Q: The target is a bacterial methylphosphotriester-DNA--protein-cysteine S-methyltransferase, possibly just one domain of it, and the binder is a nanobody.

Target sequence: MIQNERIIDEYYKMLVEKNSKYEGIFFVGVKTTGIFCRPTCPAKKPKKENCEFFQTAKEATLASYRPCKRCQPVNYSPLS

Starting nanobody: QVQLQESGGGLVQPGGSLRLSCAASGRTSSINVMSWFRQAPGKEREFVATANWRNGRTFYADSVQGRFTVSRDNAKNTVYLQMNSLKPEDTAVYYCAIDLLESGYYEYDYWGQGTQVTVSS

Structure prediction before any mutation:
């Protein structure tokens, strides 16, 4: 889980912008729903205070977030 | 299919306490979270609290932090909301919602019908 506040601020900005250059760079866990997503997920963006950021889908899964069924972050490949 | 039944609502004076319960029945083998929401007349429904069934973490809206406590009973598939230091602005219909690990495309698959909480002097 990413704990550097400057990196969290950067990733939240990229989440709001749905910046595709960040695909595979981070995953967002939404504390209120227990769901994790890719940066470009079409679902409504969460409040920053409800976000946790992970470098990998595996980290998010180990933190007990389930994968979002809209953006399907499991099996995502950053090489595409 | 899952059914959710809220109970414990009522009329209380400012500064008082209430304890809400929500029991899940039906196909409840894979709960991700159970959460509380509320809706006051003329306002949008808002998040109140969540209990994560998988890791035991709890989260609260800023407006209720320190006053409300969410807890769970895994054996009964029941989530509770202990509401202390109640204020008139807590007046709302309180809804229970559940997210299942093997659910469809929605983040909360099932909702209860709600229980009224009224805080008035």
């Amino acid at each position: 889980m990413i704990q550097n506040e400057r990196i969290i601020d950067e990733y939240y900005k990229m989440l709001v912008e749905k910046n595709s250059k960040y695909e595979g760079i981070f995953f967002v866990g939404v504390k209120t729903t227990g769901i994790f997503c890719r940066p470009t997920c079409p679902a409504k963006k969460p409040k920053k205070e409800n976000c946790e950021f992970f470098q990998t889908a595996k980290e998010a899964t180990l933190a007990s977030y389930r994968p979002c069924k809209r953006c399907q972050p499991v099996n995502y490949s950053p090489l595409s | 299919q899952v059914q959710l039944q809220e109970s414990g609502g009522g009329l209380v004076q400012p500064g008082g306490s209430l304890r809400l319960s929500c029991a899940a029945s039906g196909r409840t083998s894979s709960i991700n979270v159970m959460s509380w929401f509320r809706q006051a007349p003329g306002k949008e429904r808002e998040f109140v609290a969540t209990a994560n069934w998988r890791n035991g973490r709890t989260f609260y809206a800023d407006s209720v932090q320190g006053r409300f406590t969410v807890s769970r009973d895994n054996a009964k598939n029941t989530v509770y909301l202990q509401m202390n230091s109640l204020k008139p602005e807590d007046t709302a219909v309180y809804y229970c919602a559940i997210d299942l690990l093997e659910s469809g495309y929605y983040e909360y698959d099932y909702w209860g019908q709600g229980t009224q909480v009224t805080v008035s002097s």

How does this design sit?

A: Every structure and binding effect here is a prediction from computer models, not a measurement. Numbering runs sequentially along each chain, with no antibody scheme.

The nanobody gathers around the target's K31 to G34 stretch. Binder N32, T50 and Y108 hydrogen-bond to that backbone, while V33, F47 and F59 add surface contact. In CDR2, R54 bonds to the backbone of target S64 and R57 forms a salt bridge with target E52. In CDR3, D99 pairs with target R66, and the backbones of L101 and S103 bond to target K69. This design is the first incumbent, the best so far, against which a trial is judged.

Q: The first trial is N32K+N55R+Y105A. In CDR1, N32 bonds to the backbone of target T33 and G34 and lies against R66. N55 rests on target S64, and Y105 grazes target K69 and R70. What happens?

A: The set is predicted to be severely damaging, and no reliable binding pose emerges. Added positive charge near target R66 may contribute, as may the loss of N32's bonds, but the swaps cannot be separated.

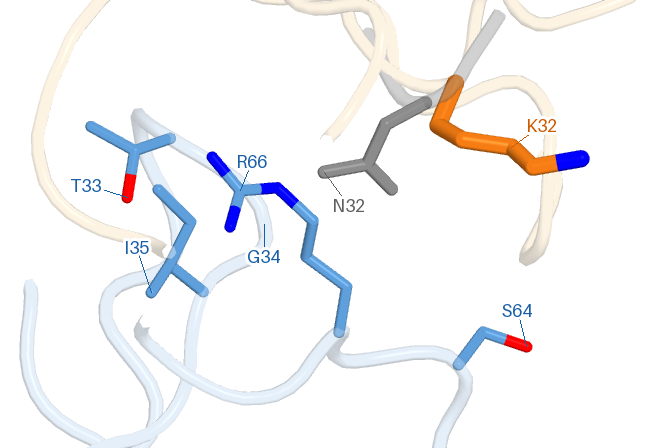
N32K on the earlier pose near target T33, G34 and R66, with the old side chain gray, the new one orange and target residues blue. Each close-up shows one of several predicted models, with close polar atoms joined by dashes; the text counts only contacts that most of the models share.

Q: What about T50V+D99T? T50 touches target T32 and bonds to its backbone, and D99 has the salt bridge to target R66.

A: This pair is predicted to be damaging. V50 keeps the contact but has no hydroxyl for the bond. T99 turns to target T33, bonding to its backbone. New bonds from binder S35 and L100 apparently fail to offset the losses, which include the contacts of N32 and L101 with target R66.

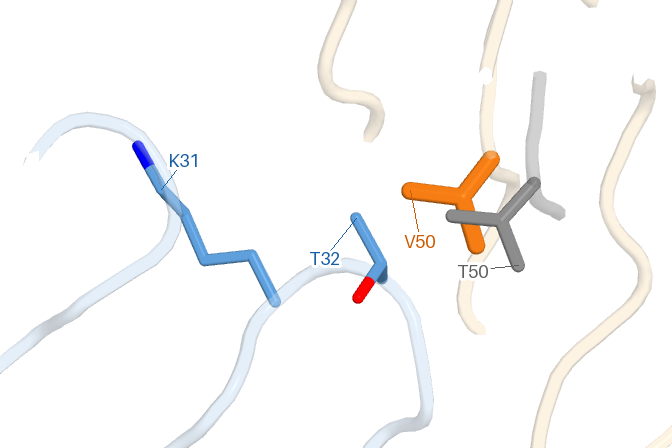
T50V beside target K31 and T32.

Q: And D99T+S103G+Y106K, all in CDR3? D99 pairs with target R66, the backbone of S103 bonds to target K69, and Y106 brushes R66.

A: The prediction is advantageous, making this the incumbent. T99 again touches target T33 and bonds to its backbone, G103 makes only light contact, and K106 makes none that lasts. Binder S35 bonds to the backbone of target T32 while T50 lets go, and L100's backbone bonds to target R66. A like-charge approach between binder D62 and target E49 also disappears. The new bonds may outweigh the salt bridge, though no single swap can be credited.

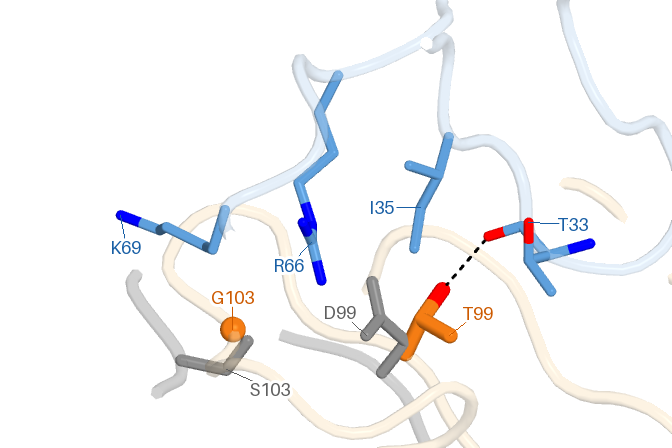
D99T and S103G with target T33, I35, R66 and K69.

Q: Next is L100A+E107K. L100 has that backbone bond to target R66, and E107 forms a salt bridge with target K44.

A: Heavy damage is predicted, with no dependable pose. Lysine would put like charges where opposites met, and alanine may support the loop less well than leucine.

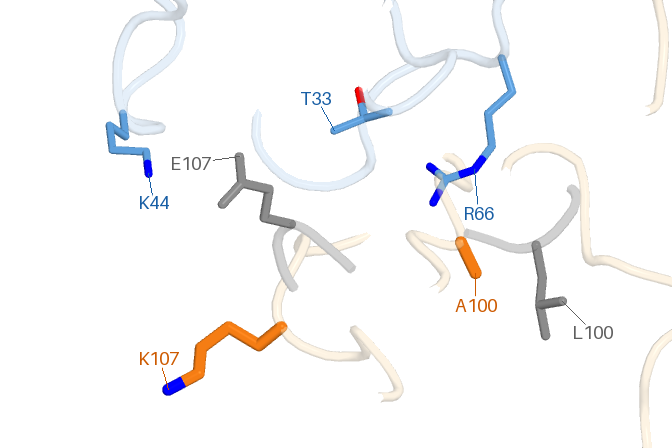
L100A and E107K on the earlier pose, with target T33, K44 and R66.

Q: How does N32D+Y108H fare? N32 bonds to the backbone of target T33 and G34. Y108, in CDR3, covers target T32 and T33 and bonds to T32's backbone.

A: It is predicted to be very damaging, and the complex cannot be modelled with confidence. Aspartate lacks asparagine's hydrogen-bond donor, and histidine has less reach than tyrosine, so both holds on this stretch may fail.

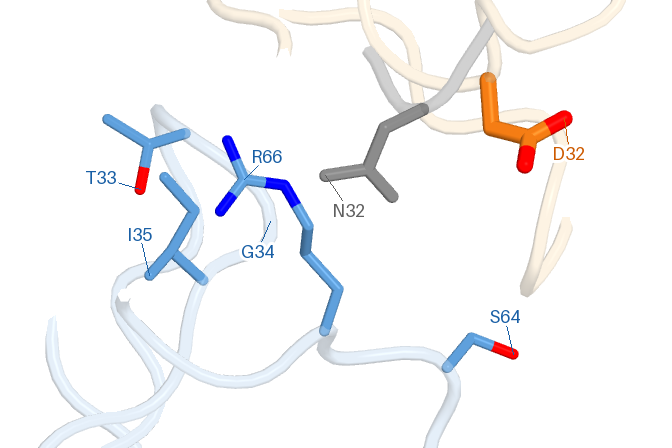
N32D on the earlier pose, near target T33, G34 and R66.

Q: Take N32L+S35H+Y108T. N32 bonds to the backbone of target T33 and G34, and S35 and Y108 both bond to that of target T32.

A: These swaps are predicted to be severely damaging too, leaving the pose unresolved. Leucine's side chain cannot hydrogen-bond, histidine may crowd serine's space, and threonine is much shorter than tyrosine.

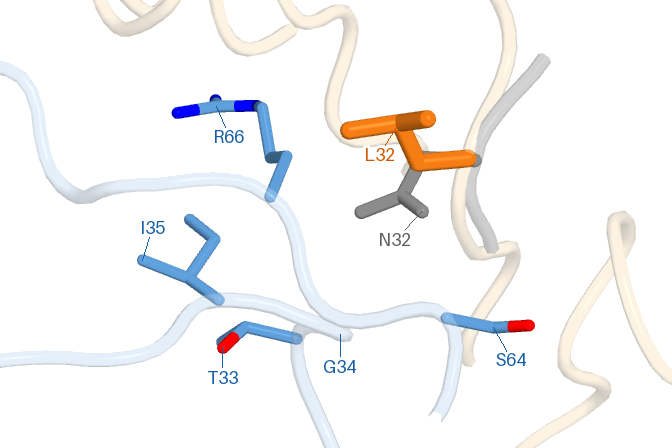
N32L on the earlier pose, near target T33, G34 and R66.

Q: What of S30D+R57G+G103D? S30 has no steady contact, R57 pairs with target E52, and G103 skims target R66 and K69.

A: The predicted effect is strongly damaging. Neither D30 nor G57 engages the target, and D103 still only skims the two basic residues. T50 regains its bond, but N32, N55 and Y105 each lose a contact. The missing salt bridge is a plausible cause.

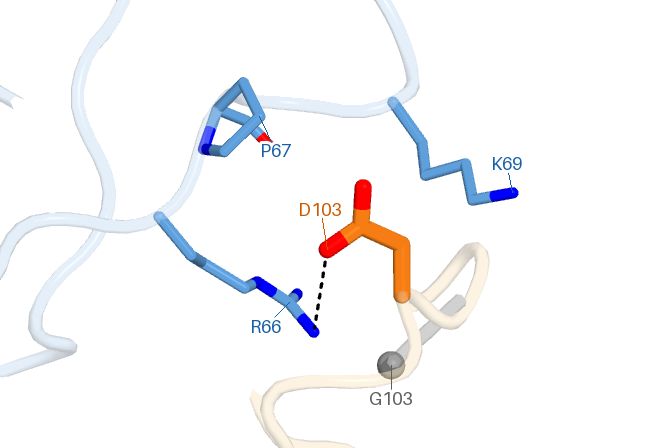
G103D beside target R66, P67 and K69.

Q: Then T99L+Y108Q? Both old residues rest on target T33, with T99 bonding to its backbone and Y108 to that of target T32.

A: Together they are predicted to be highly damaging. The pose shifts, L99 makes only glancing contact, Q108 loses its hold, and binder N32's backbone bonds to the target vanish. That suggests these contacts depend on one another.

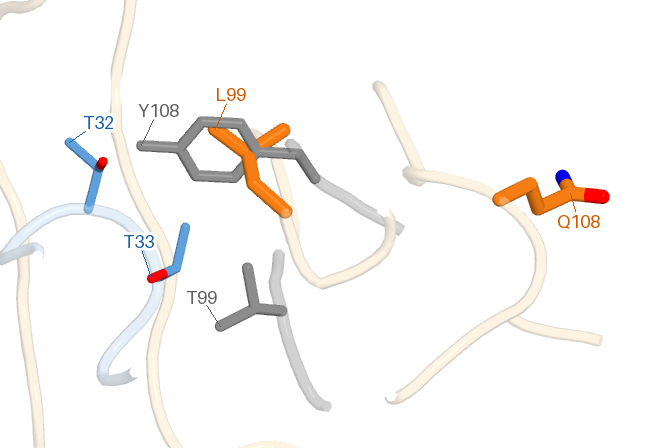
T99L and Y108Q near target T32 and T33, with the old binder laid onto the new pose.

Q: Consider T50V+N55S in CDR2. T50 now simply rests on target T32. N55 touches target S64 and bonds to the backbone of A63.

A: This is predicted to be advantageous and becomes the incumbent. V50 keeps the contact, S55 draws back, and binder N52 gains a bond to the backbone of target S64. Unlike in the earlier T50V trial, threonine has no bond to lose here, so the similarly shaped valine may cost little. The gain could come from either swap.

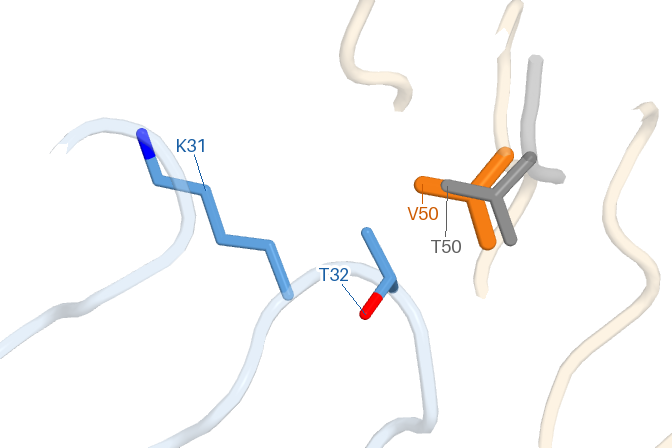
T50V next to target K31 and T32.

Q: What comes of V33A+S35T+E102D? V33 lies against target T33, S35 bonds to the backbone of target T32, and E102 grazes target K69.

A: Another advantageous prediction, and all three swaps enter the incumbent. T35 keeps the bond, A33 and D102 touch only lightly, and binder N32 leans on target R66 instead of G34. Threonine's extra methyl might steady the hydroxyl, but the contacts do not clearly explain the gain.

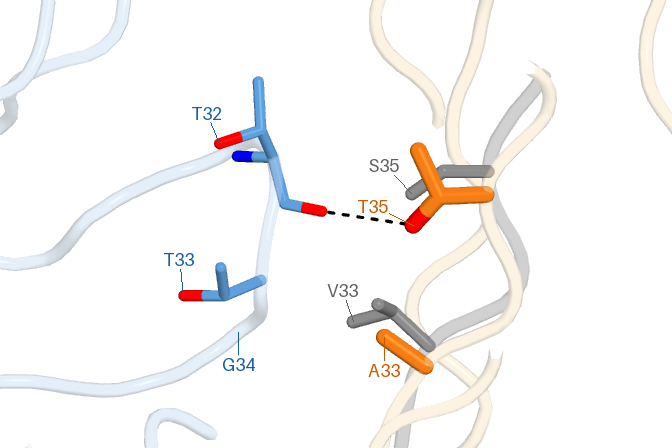
V33A and S35T with target T32, T33 and G34.

Q: And T35S+K106Y, which restores two starting residues? T35 bonds to the backbone of target T32, and K106 has no lasting contact.

A: The reversal is predicted to be damaging. S35 makes the same bond and Y106 stays clear of the target, so the contacts offer no explanation.

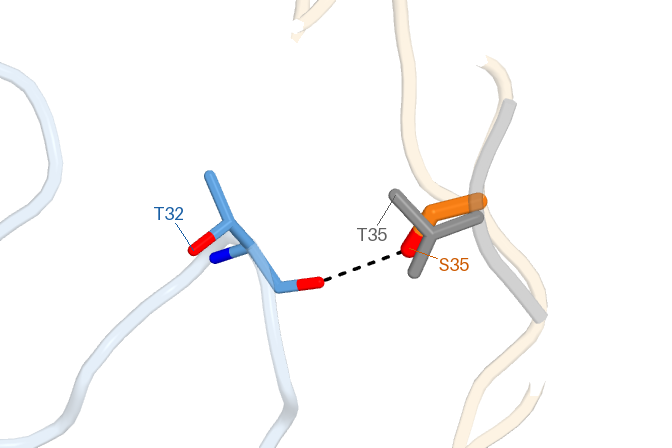
T35S beside target T32.

Q: How about R57N+D102N? R57 holds target E52, and D102 brushes target K69.

A: Severe damage is predicted. N102 behaves much like the aspartate, but N57 has no steady contact. As with R57G, losing the long, charged side chain is the likely reason, though neither trial changes it alone.

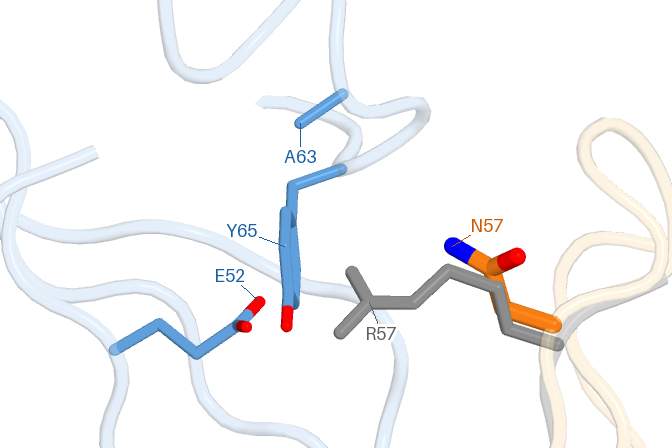
R57N with target E52, A63 and Y65.

Q: Now R57K+Y108I+D109R. R57 pairs with target E52, Y108 covers target T32 and T33 and bonds to T32's backbone, and D109 grazes target R66.

A: The trio is predicted to be very damaging, with no trustworthy pose. Isoleucine lacks the ring and hydroxyl, and R109 brings positive charge near target R66. Whether lysine alone could serve at 57 stays open.

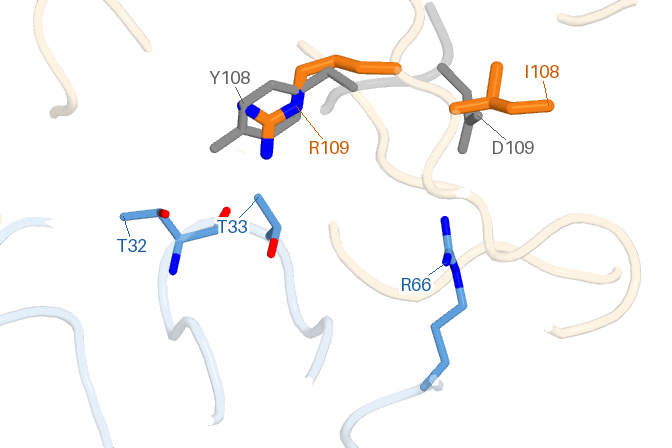
Y108I and D109R on the earlier pose, with target T32, T33 and R66.

Q: What does N52H do on its own? This CDR2 asparagine bonds to the backbone of target S64.

A: The swap is predicted to be advantageous and joins the incumbent. H52 bonds to the backbone of target K31 instead, and nestles against K31, G34 and Y65. Here the credit belongs to one swap. The ring probably fills space that asparagine leaves empty while still supplying a hydrogen bond.

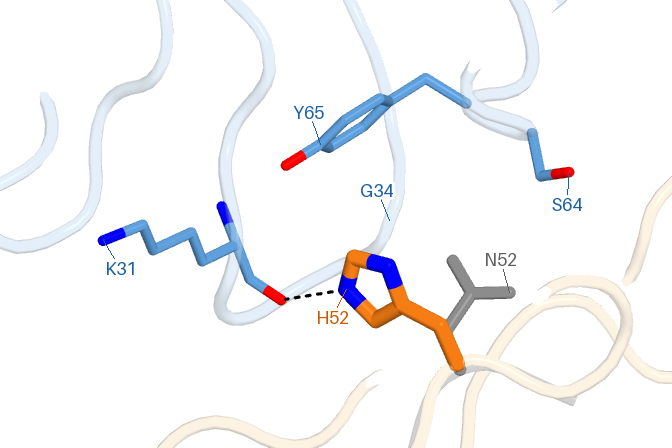
N52H among target K31, G34, S64 and Y65.

Q: Next, N32H+R54Y. N32 bonds to the backbone of target T33 and G34 and touches R66. R54 lies on target S64 and bonds to its backbone.

A: That combination is predicted to be damaging. H32 keeps the bond to target G34 but not to T33, Y54 disengages, and binder T99 also loses target T33. Added contacts from L101, E107 and Y108 seem not to make up for those backbone bonds.

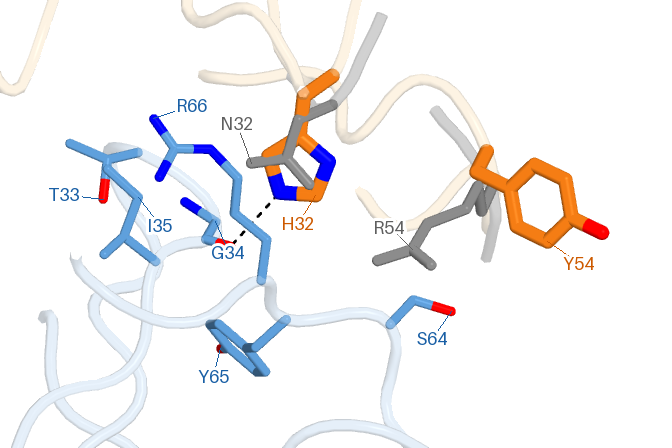
N32H and R54Y with target T33, G34, S64 and R66.

Q: And E107Q? In this incumbent, E107 only skims target T33, I35 and K44.

A: It is predicted to be tolerated, with no real change, so the incumbent stays. Q107 settles against target T33. With the earlier salt bridge to target K44 already gone, the charge appears dispensable.

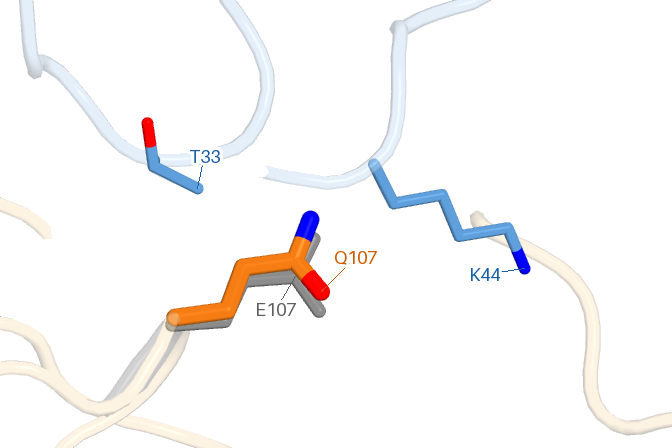
E107Q with target T33 and K44.

Q: What about G104D+Y108L? G104 brushes target R66 and K69, while Y108 spans target T32 and T33 and bonds to T32's backbone.

A: The prediction is damaging. D104 gains no salt bridge, L108 keeps only target T33, and binder N32 slips off target R66. Leucine seems to replace part of tyrosine's surface, but it cannot replace the hydrogen bond.

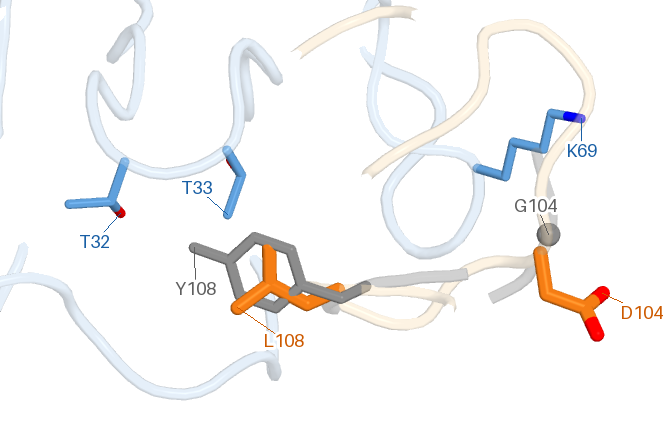
G104D and Y108L with target T32, T33 and K69.

Q: How does T35F+L101D turn out? T35 bonds to the backbone of target T32, and L101 lightly touches target R66 and K69.

A: It is predicted to be severely damaging, and no convincing pose forms. Phenylalanine has no hydroxyl and is probably too bulky here, as histidine may be, although L101D could share the blame.

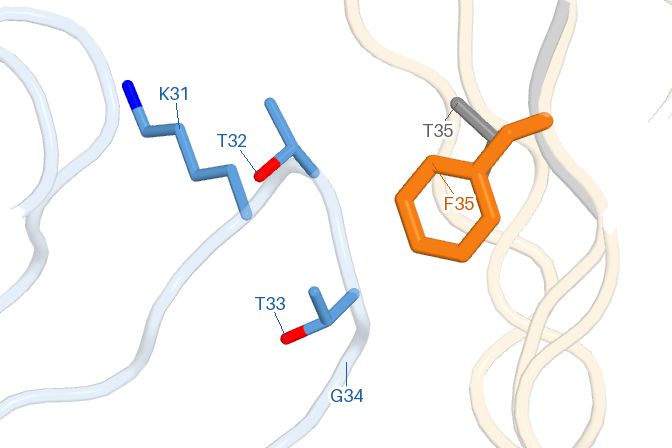
T35F on the earlier pose, with target K31, T32, T33 and G34.

Q: Which design is best overall?

A: The incumbent completed by N52H, which carries V33A+S35T+T50V+N52H+N55S+D99T+E102D+S103G+Y106K. It is predicted to be far better than the start, with a confidently modelled interface.

Final nanobody: QVQLQESGGGLVQPGGSLRLSCAASGRTSSINAMTWFRQAPGKEREFVAVAHWRSGRTFYADSVQGRFTVSRDNAKNTVYLQMNSLKPEDTAVYYCAITLLDGGYKEYDYWGQGTQVTVSS

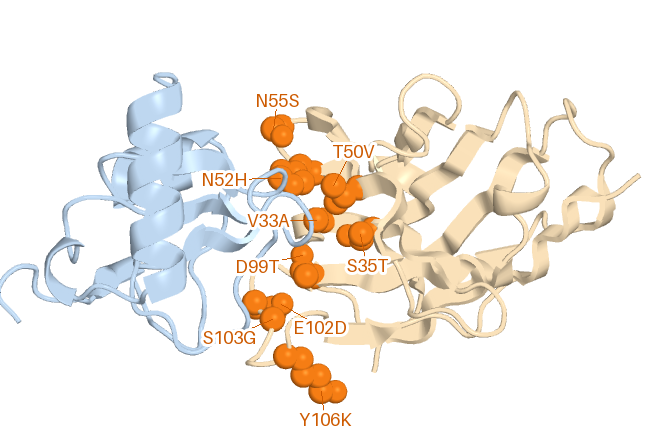
The final complex, with the target pale blue, the binder pale orange and the side chains that differ from the start as orange spheres.

Q: So what does this target want from a binder?

A: The predictions favor hydrogen bonds to the backbone of target K31 to G34, backed by close-fitting side chains. On the binder, that means asparagine at 32, small hydroxyl-bearing residues at 35 and 99 (threonine in the best design), histidine at 52 and tyrosine at 108. F47 and V50 rest against target T32, and F59 against K31. Around that core, R57 supplies the salt bridge to target E52, R54 holds the backbone of target S64, and CDR3 meets target R66 and K69 through the backbones of L100 and G103 and the ring of Y105. Position 107 accepts glutamate or glutamine.

The predictions disfavor designs that replace N32, R57 or Y108, put a large ring at 35, or add positive charge beside target K44 or R66. Adding aspartates to CDR3 near the basic residues brings no observed salt bridge in the models either. Most of these lessons come from combined swaps, and only the preference for histidine at 52 and the tolerance at 107 rest on single ones.